# Fitting a nanobody to a *Streptomyces vinaceus* ferredoxin

This site posed a problem of mixed chemistry. Exposed aromatic rings lay among acidic side chains and an arginine, mostly on loops and helices, so a binder had to cover greasy surface without stranding the charges beside it. The target was a ferredoxin from *Streptomyces vinaceus*, and the binder a 124-residue nanobody. All structures were computed, and every verdict on binding came from prediction rather than measurement.

Target sequence: MITPYWDPMPTARRLLSLEGAPYATFGTPVFQGEWADRNWRNVPGPFYGADTDCMQFGRDHAPGHVAFDDFHEFVYRQPVNERETEALVTAAGWEPYNNYAWDGDAHWTVEGVRTWWRERGRVREWAVAAAAEWSSYTENPSSEPQDHPVLG

Starting nanobody: QVQLVESGGGLVQAGGSLRLSCAASERTDSFYAAGWFRQAPGKEREFVAAILWSNDRTDYADSVKGRFTISRDNNKNTISLQMNSLKPEDTAVYYCAARMKSTGFTEEPFPLHWGQGTQVTVSS

Co-folded model of the target and the binder:
């Protein structure tokens, strides 16, 4: 299904301008991540995870948008409506370093997006390997390996 | 279900030391990450330290670097926070948190577990 482009930035700016800073769980500003520190697994778009901590709070708040590697979080699906934008802003505010960022549109170039598309199989291959490894951590593992949903 | 119980808090003079301990009801070798957080009255929750099980990497808040050390002991099922050179601004309730290993994707993971908290008071 083809979905029209939807710009999350007006919603995100509105939410972060609310009196009392309700999304700033670990203080303000919420988005302090740097492009140079971005997780290589981030998909193109305005939001990305950078040098985040390892506690995975973002996944608890926006599991349809953020995931983690062995250490850092990343955005695997950009928000496409106000509800999803609120979830992602909530996840970013729950990151203890405030190291999510929202300036991805200022950094992604046409060539950068084309390169990401060409190489996006790397993220899928990583996700398959990680899912197999993580399945082996369960206390009572299945006798069959489980393929978990690949980022998509 | 993992239960986390903090101990070792108390009253200490500035410049002193305390060792916080977080006892887990399950084997800690199945943990993915653990951390310490703190909150003082009227202040927002603050990150203190975290440790990743896969490679023992640690992270510290700038305000505690060089003074605090997070560690784990899988034989004792504990996560510890050694706090040295304590300052009055370290006064807070300290919480242990831990995350069990999970598949990590869009599936519902093992929940994040929090301890009940232990009070640390640093007098000047």
């Amino acid at each position: 299904m083809i979905t029209p482009y939807w710009d999350p930035m007006p919603t995100a700016r509105r939410l972060l301008s609310l009196e009392g800073a309700p999304y700033a769980t670990f203080g303000t500003p919420v988005f302090q991540g740097e492009w140079a520190d971005r997780n290589w697994r981030n998909v193109p778009g305005p939001f990305y995870g950078a040098d985040t901590d390892c506690m995975q709070f973002g996944r608890d708040h926006a599991p349809g948008h953020v995931a983690f590697d062995d250490f850092h979080e990343f955005v695997y699906r950009q928000p496409v409506n106000e509800r999803e934008t609120e979830a992602l802003v909530t996840a970013a505010g729950w990151e203890p370093y405030n190291n999510y960022a929202w300036d991805g549109d200022a950094h992604w170039t046409v060539e950068g997006v084309r390169t990401w598309w060409r190489e996006r199989g790397r993220v899928r291959e990583w996700a398959v390997a990680a899912a197999a490894e993580w399945s082996s951590y369960t206390e009572n593992p299945s006798s069959e390996p489980q393929d978990h949903p690949v980022l998509g | 279900q993992v239960q986390l119980v903090e101990s070792g808090g108390g009253l200490v003079q500035a410049g002193g030391s305390l060792r916080l301990s977080c006892a887990a009801s399950e084997r800690t070798d199945s943990f993915y990450a653990a951390g310490w957080f703190r909150q003082a009255p009227g202040k927002e929750r603050e990150f203190v330290a975290a440790i990743l099980w896969s490679n023992d990497r640690t992270d510290y808040a700038d305000s505690v670097k060089g003074r605090f050390t997070i560690s784990r002991d899988n034989n004792k099922n504990t996560i510890s926070l050694q706090m040295n050179s304590l300052k009055p601004e370290d006064t807070a309730v300290y919480y242990c948190a831990a995350r069990m290993k999970s598949t990590g994707f869009t599936e519902e993971p093992f929940p994040l577990h929090w301890g009940q908290g232990t009070q640390v008071t640093v007098s000047s």

Numbering runs sequentially along each chain, not by an antibody scheme. Every change was in the nanobody, and each mutant was built on and compared with the working design, the best so far.

## The CDR2 face and the CDR3 rim

The first mutant, Leu52Val + Arg57Lys + Arg99Asp, was predicted to bind more weakly and had no reliable pose. In CDR2, Leu52 and Arg57 had rested on target Phe71. In CDR3, Arg99 had hydrogen-bonded to the target's Met55 backbone and formed a salt bridge with its Asp60. An aspartate there would face a like charge, a plausible but unisolated cause.

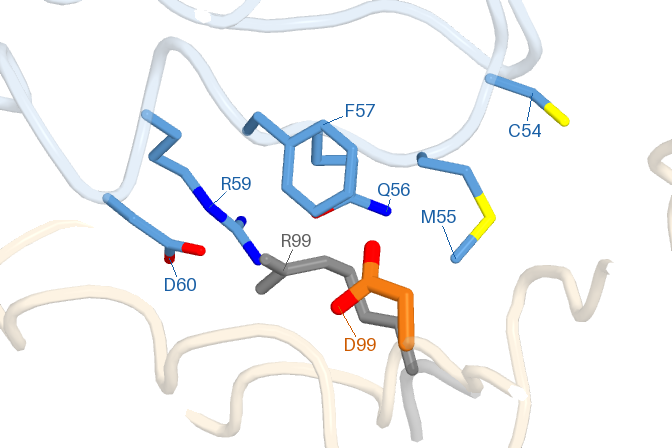
Arg99Asp laid onto the earlier pose near target Met55, Arg59 and Asp60, with the old side chain gray, the new one orange and the target blue. Dashes in these pictures mark polar contacts in a single prediction; some don't hold up in repeat predictions, and the text doesn't count them.

Trp53Gly, in CDR2, greatly increased predicted affinity and became the working design. Neither residue touched the target steadily, although the nanobody's Leu112 and Trp114 gained packing on target Asp60 and Trp94, respectively. Perhaps losing the bulky ring let the binder settle more closely.

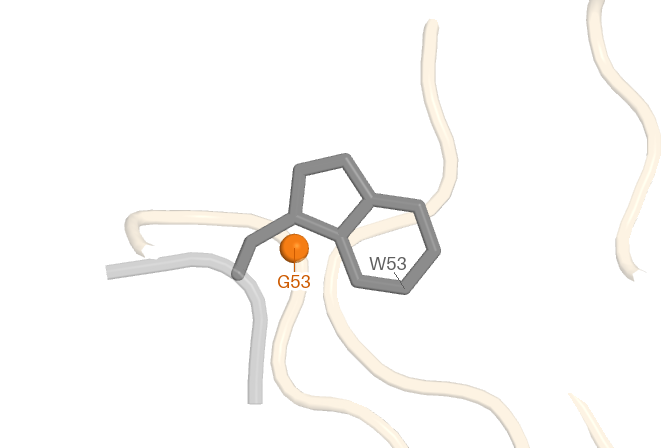
Trp53Gly, with no target residue close enough to draw.

Ser30Asp + Leu52Tyr + Gly104Asp, one change in each CDR, was expected to hurt badly. No dependable pose emerged. Only Leu52 had been in steady contact, against target Cys54, Asp70 and Phe71, and this mutant alone could not assign blame.

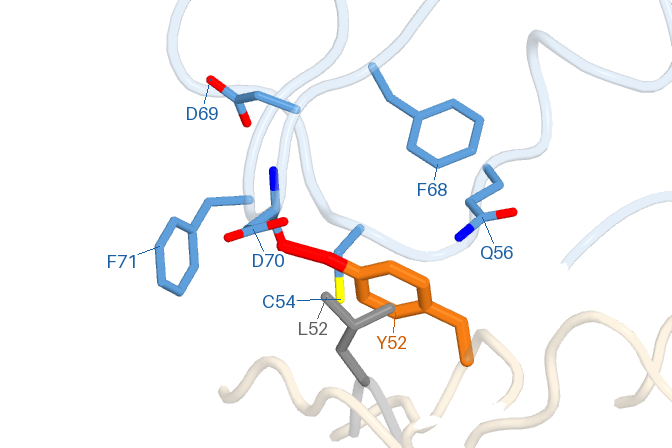
Leu52Tyr beside target Cys54, Asp70 and Phe71.

For Pro109Glu, in CDR3, the predicted effect was strongly negative. The proline had grazed target Arg59, but the glutamate made no lasting contact despite its complementary charge. The rigid proline ring may have mattered for loop shape.

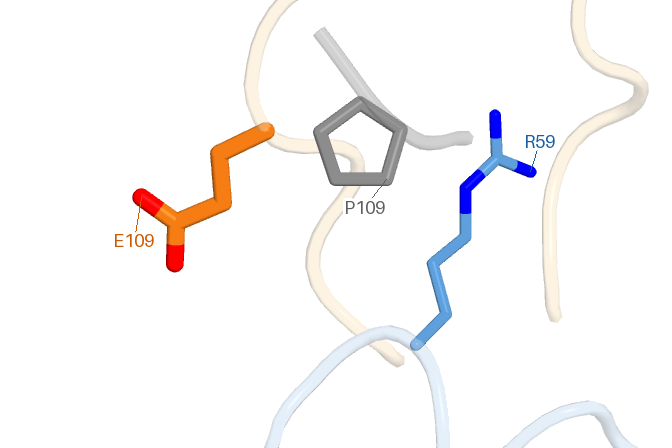
Pro109Glu near target Arg59.

Predicted affinity decreased with Asp29Tyr + Leu52Phe + Phe105Tyr. Phe52 kept the leucine's three partners, while positions 29 in CDR1 and 105 in CDR3 stayed out of contact. The pose shifted, however, and the nanobody's Tyr32 lost its hydrogen bond and packing with target Gln56.

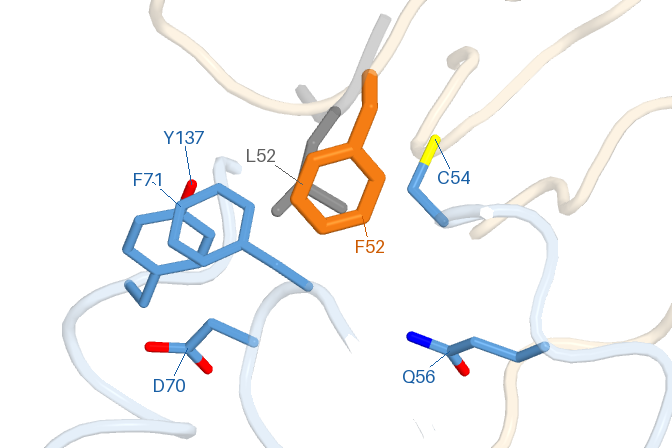
Leu52Phe among target Cys54, Gln56, Asp70 and Phe71.

Leu52Tyr + Asn55Gly + Gly104Asp was predicted to bind more tightly, and all three changes were carried forward. Tyr52 kept the leucine's packing and added hydrogen bonds to the side chain and backbone of target Asp70, something a phenylalanine ring cannot offer. Positions 55 and 104 made no steady contact, but the nanobody gained salt bridges from Arg57 to target Asp51 and from Glu108 to target Arg59. Two of these changes had appeared in the third mutant, so the difference lay in omitting Ser30Asp, adding Asn55Gly, or both.

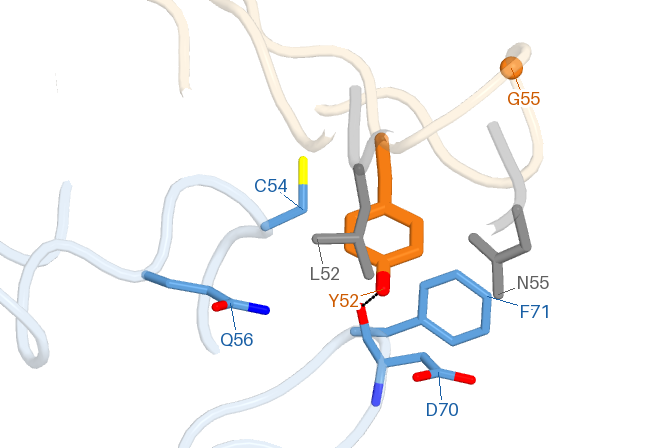
Leu52Tyr and Asn55Gly near target Cys54, Asp70 and Phe71.

## CDR1 and the edges of the interface

Asp29Ser was expected to hurt. Neither side chain held a target contact, and the nanobody's Lys101 even gained a hydrogen bond to the backbone of target Tyr137. The contacts did not explain the loss.

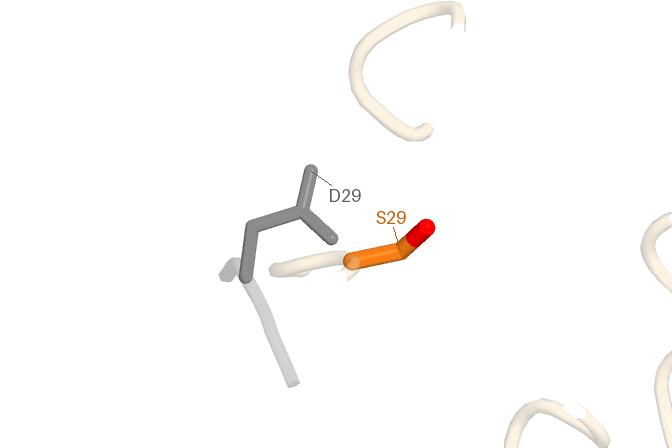
Asp29Ser, with the old binder laid onto the new pose and no target residue in range.

With Phe31Ile, predicted affinity fell sharply. This CDR1 position also lacked steady contact, yet framework Phe47 lost its packing on target Phe26. The ring may have supported the loop from within.

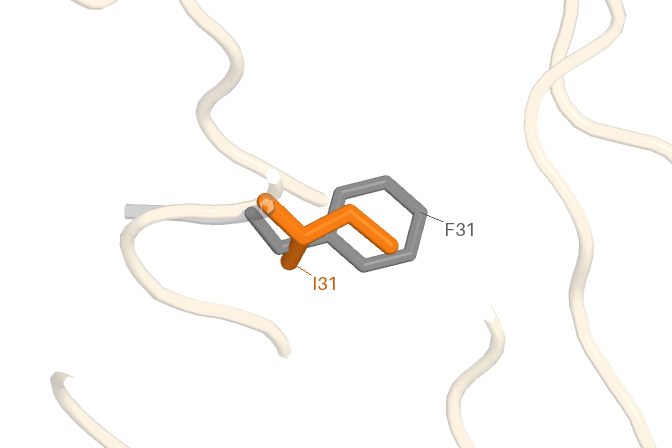
Phe31Ile, with the old binder laid onto the new pose and no target residue nearby.

Ser30Asp + Glu108Val + Pro111Lys was predicted to bind far more weakly, with no trustworthy pose. Of the three original residues, only Glu108 in CDR3 had engaged the target, through its salt bridge to Arg59. Ser30Asp had now figured in two large losses, which made it a suspect without isolating it.

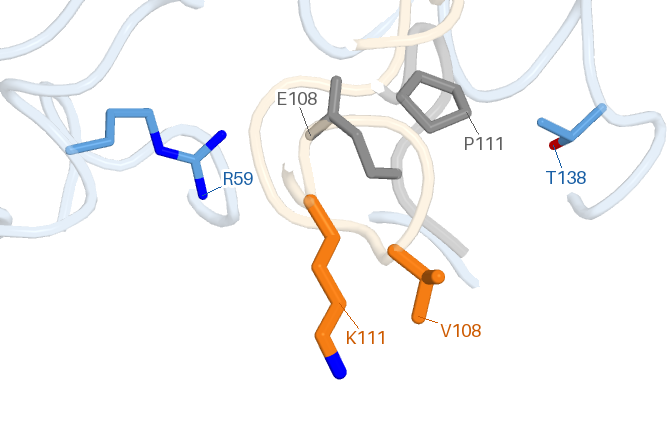
Glu108Val and Pro111Lys near target Arg59 and Thr138.

## Around the target's Asp51–Gln56 loop

The predicted effect of Ala50Trp + Asp59Asn + Glu108Asp was strongly negative. In CDR2, Trp50 reached beyond target Met55 to Phe57. Asn59 replaced a like-charge encounter with target Asp53 by a hydrogen bond, but gave up bonds to the target's Tyr97 and Cys54 backbone. Asp108 kept the salt bridge while approaching target Asp60. The pose moved, and Tyr52 lost its packing on target Asp70 and Phe71. Possibly the large indole displaced CDR2.

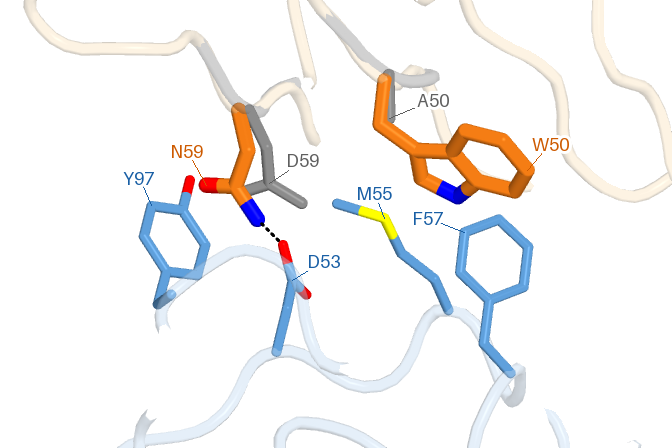
Asp59Asn and Ala50Trp near target Asp53, Met55, Phe57 and Tyr97, with the old binder laid onto the new pose.

Ala34Gly + Arg57Leu + Phe110Leu greatly decreased predicted affinity, leaving the pose unresolved. Ala34 in CDR1 and Phe110 in CDR3 had only brushed the target. Arg57, by contrast, had paired with its Asp51, hydrogen-bonded to its His72 and Thr52 backbone, and lain against its Cys54 and Phe71. Leucine could supply none of those polar links.

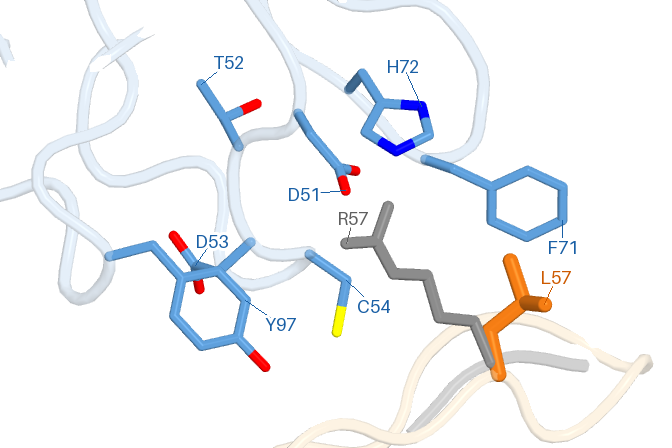
Arg57Leu laid onto the earlier pose near target Asp51, Thr52, Phe71 and His72.

Tyr32Phe + Arg57Lys + Asp59Leu was also expected to hurt severely, and gave no credible pose. Tyr32 lost the hydroxyl available for its bond to target Arg59, and Leu59 could not reproduce the aspartate's hydrogen bonds. Lysine kept the charge at 57 but lacked arginine's flat, multi-donor tip. Any of these could have contributed.

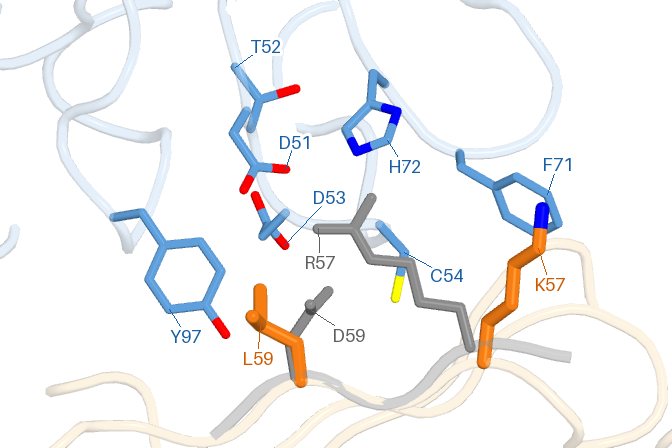
Arg57Lys and Asp59Leu laid onto the earlier pose near target Asp51, Asp53, Phe71 and Tyr97.

Predicted affinity dropped steeply for Ala34Arg + Ile51Val + Phe110Met, whose placement was uncertain. The original residues had only skimmed target Met55, Cys54 and Arg59, respectively. With so little contact to lose, crowding by Arg34 or disturbed internal packing seemed plausible.

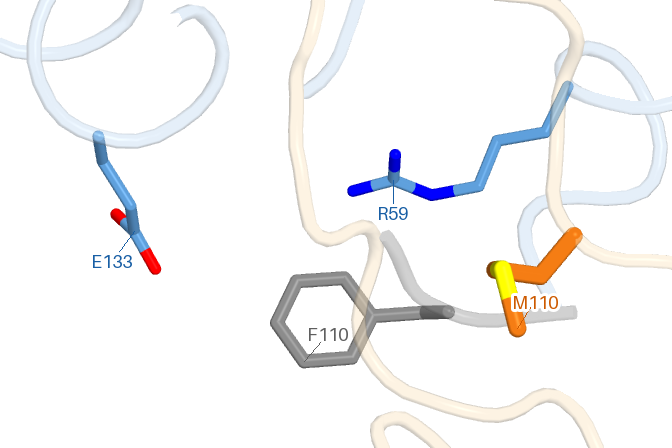
Phe110Met laid onto the earlier pose near target Arg59 and Glu133.

## The Gln56, Phe57 and Phe68 surface

Tyr32His + Phe110Val + Leu112Thr was predicted to bind much more weakly and found no convincing pose. Tyr32 had packed on target Gln56, and Leu112 in CDR3 on target Phe57. Smaller, more polar replacements would probably cover both less well, and Phe110 had again been changed alongside them.

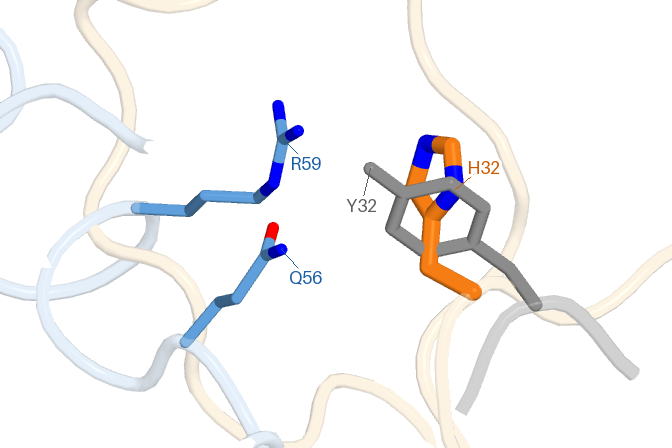
Tyr32His laid onto the earlier pose beside target Gln56 and Arg59.

For Tyr52Lys + Met100Leu + Glu108Val, the predicted effect was positive, and this mutant became the working design. Lys52 surrendered the packing on target Asp70 and Phe71 but kept Cys54 and the bond to the Asp70 backbone. Leu100, in CDR3, made no steady contact. Val108 traded the salt bridge for packing on target Phe68 and Trp134, and neighboring Pro109 settled on target Arg59 and Phe68. The nanobody's Arg57 lost its own salt bridge, while its Arg99 escaped the like charge of target Arg59. Covering aromatic surface may have outweighed two ion pairs, though no change was isolated. Evidently valine at 108 was not enough by itself to account for the ninth mutant's loss.

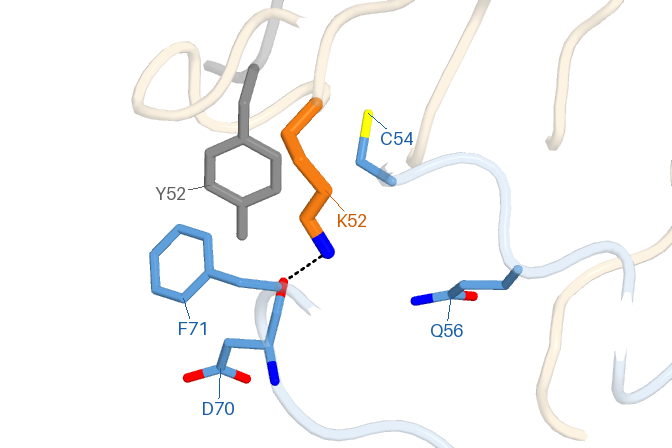
Tyr52Lys beside target Cys54, Asp70 and Phe71.

Tyr32Ser caused a large decrease in predicted affinity. Serine still hydrogen-bonded to target Gln56 but no longer packed against it. The pose shifted, Val108 left target Phe68, and Arg99 lost its bond to the target's Gln56 backbone. The ring's bulk apparently mattered beyond the hydroxyl it carried.

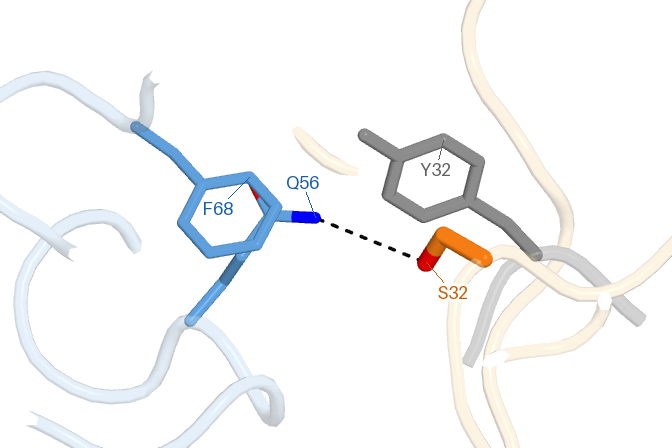
Tyr32Ser near target Gln56 and Phe68.

## The whole interface

The best design carried Leu52Lys + Trp53Gly + Asn55Gly + Met100Leu + Gly104Asp + Glu108Val. It was predicted to bind far more tightly than the start, with a confidently modelled interface.

Final nanobody: QVQLVESGGGLVQAGGSLRLSCAASERTDSFYAAGWFRQAPGKEREFVAAIKGSGDRTDYADSVKGRFTISRDNNKNTISLQMNSLKPEDTAVYYCAARLKSTDFTEVPFPLHWGQGTQVTVSS

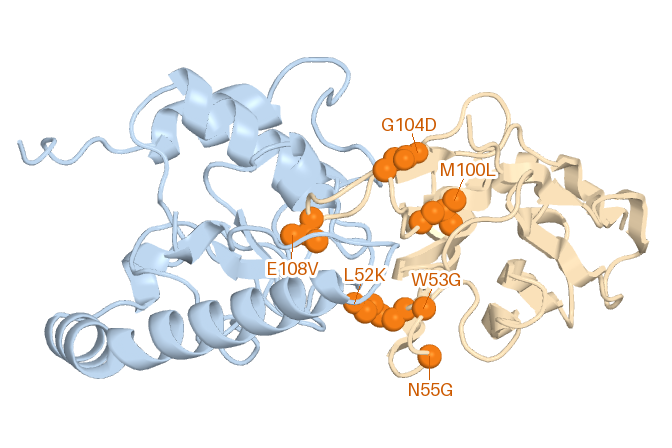
The final complex, with the target pale blue, the binder pale orange and side chains that differ from the start as orange spheres.

The predictions favored hydrophobic cover for the target's rings. Framework Phe37, Arg45 and Phe47 together covered its Phe26, Phe57, Pro96 and Tyr97, Leu112 added to the cover on its Phe57, and Val108 and Pro109 met its Phe68. Tyrosine at binder position 32 suited target Gln56.

The polar anchors were Arg99 at target Asp60, Arg57 along target Thr52, Phe71 and His72, and Asp59 at target Cys54 and Tyr97, although these were only ever changed in combination. Position 52 did well with long side chains that could donate a hydrogen bond to the target's Asp70 backbone, and position 53 with glycine in place of tryptophan.

The predictions argued against Asp29Ser, Phe31Ile, Tyr32Ser and Pro109Glu individually. Less directly, they disfavored aspartate at 30, bulk at 34 or 50, and replacing Phe110. Several of these positions made little or no contact, so distance from the target did not make a residue safe to change.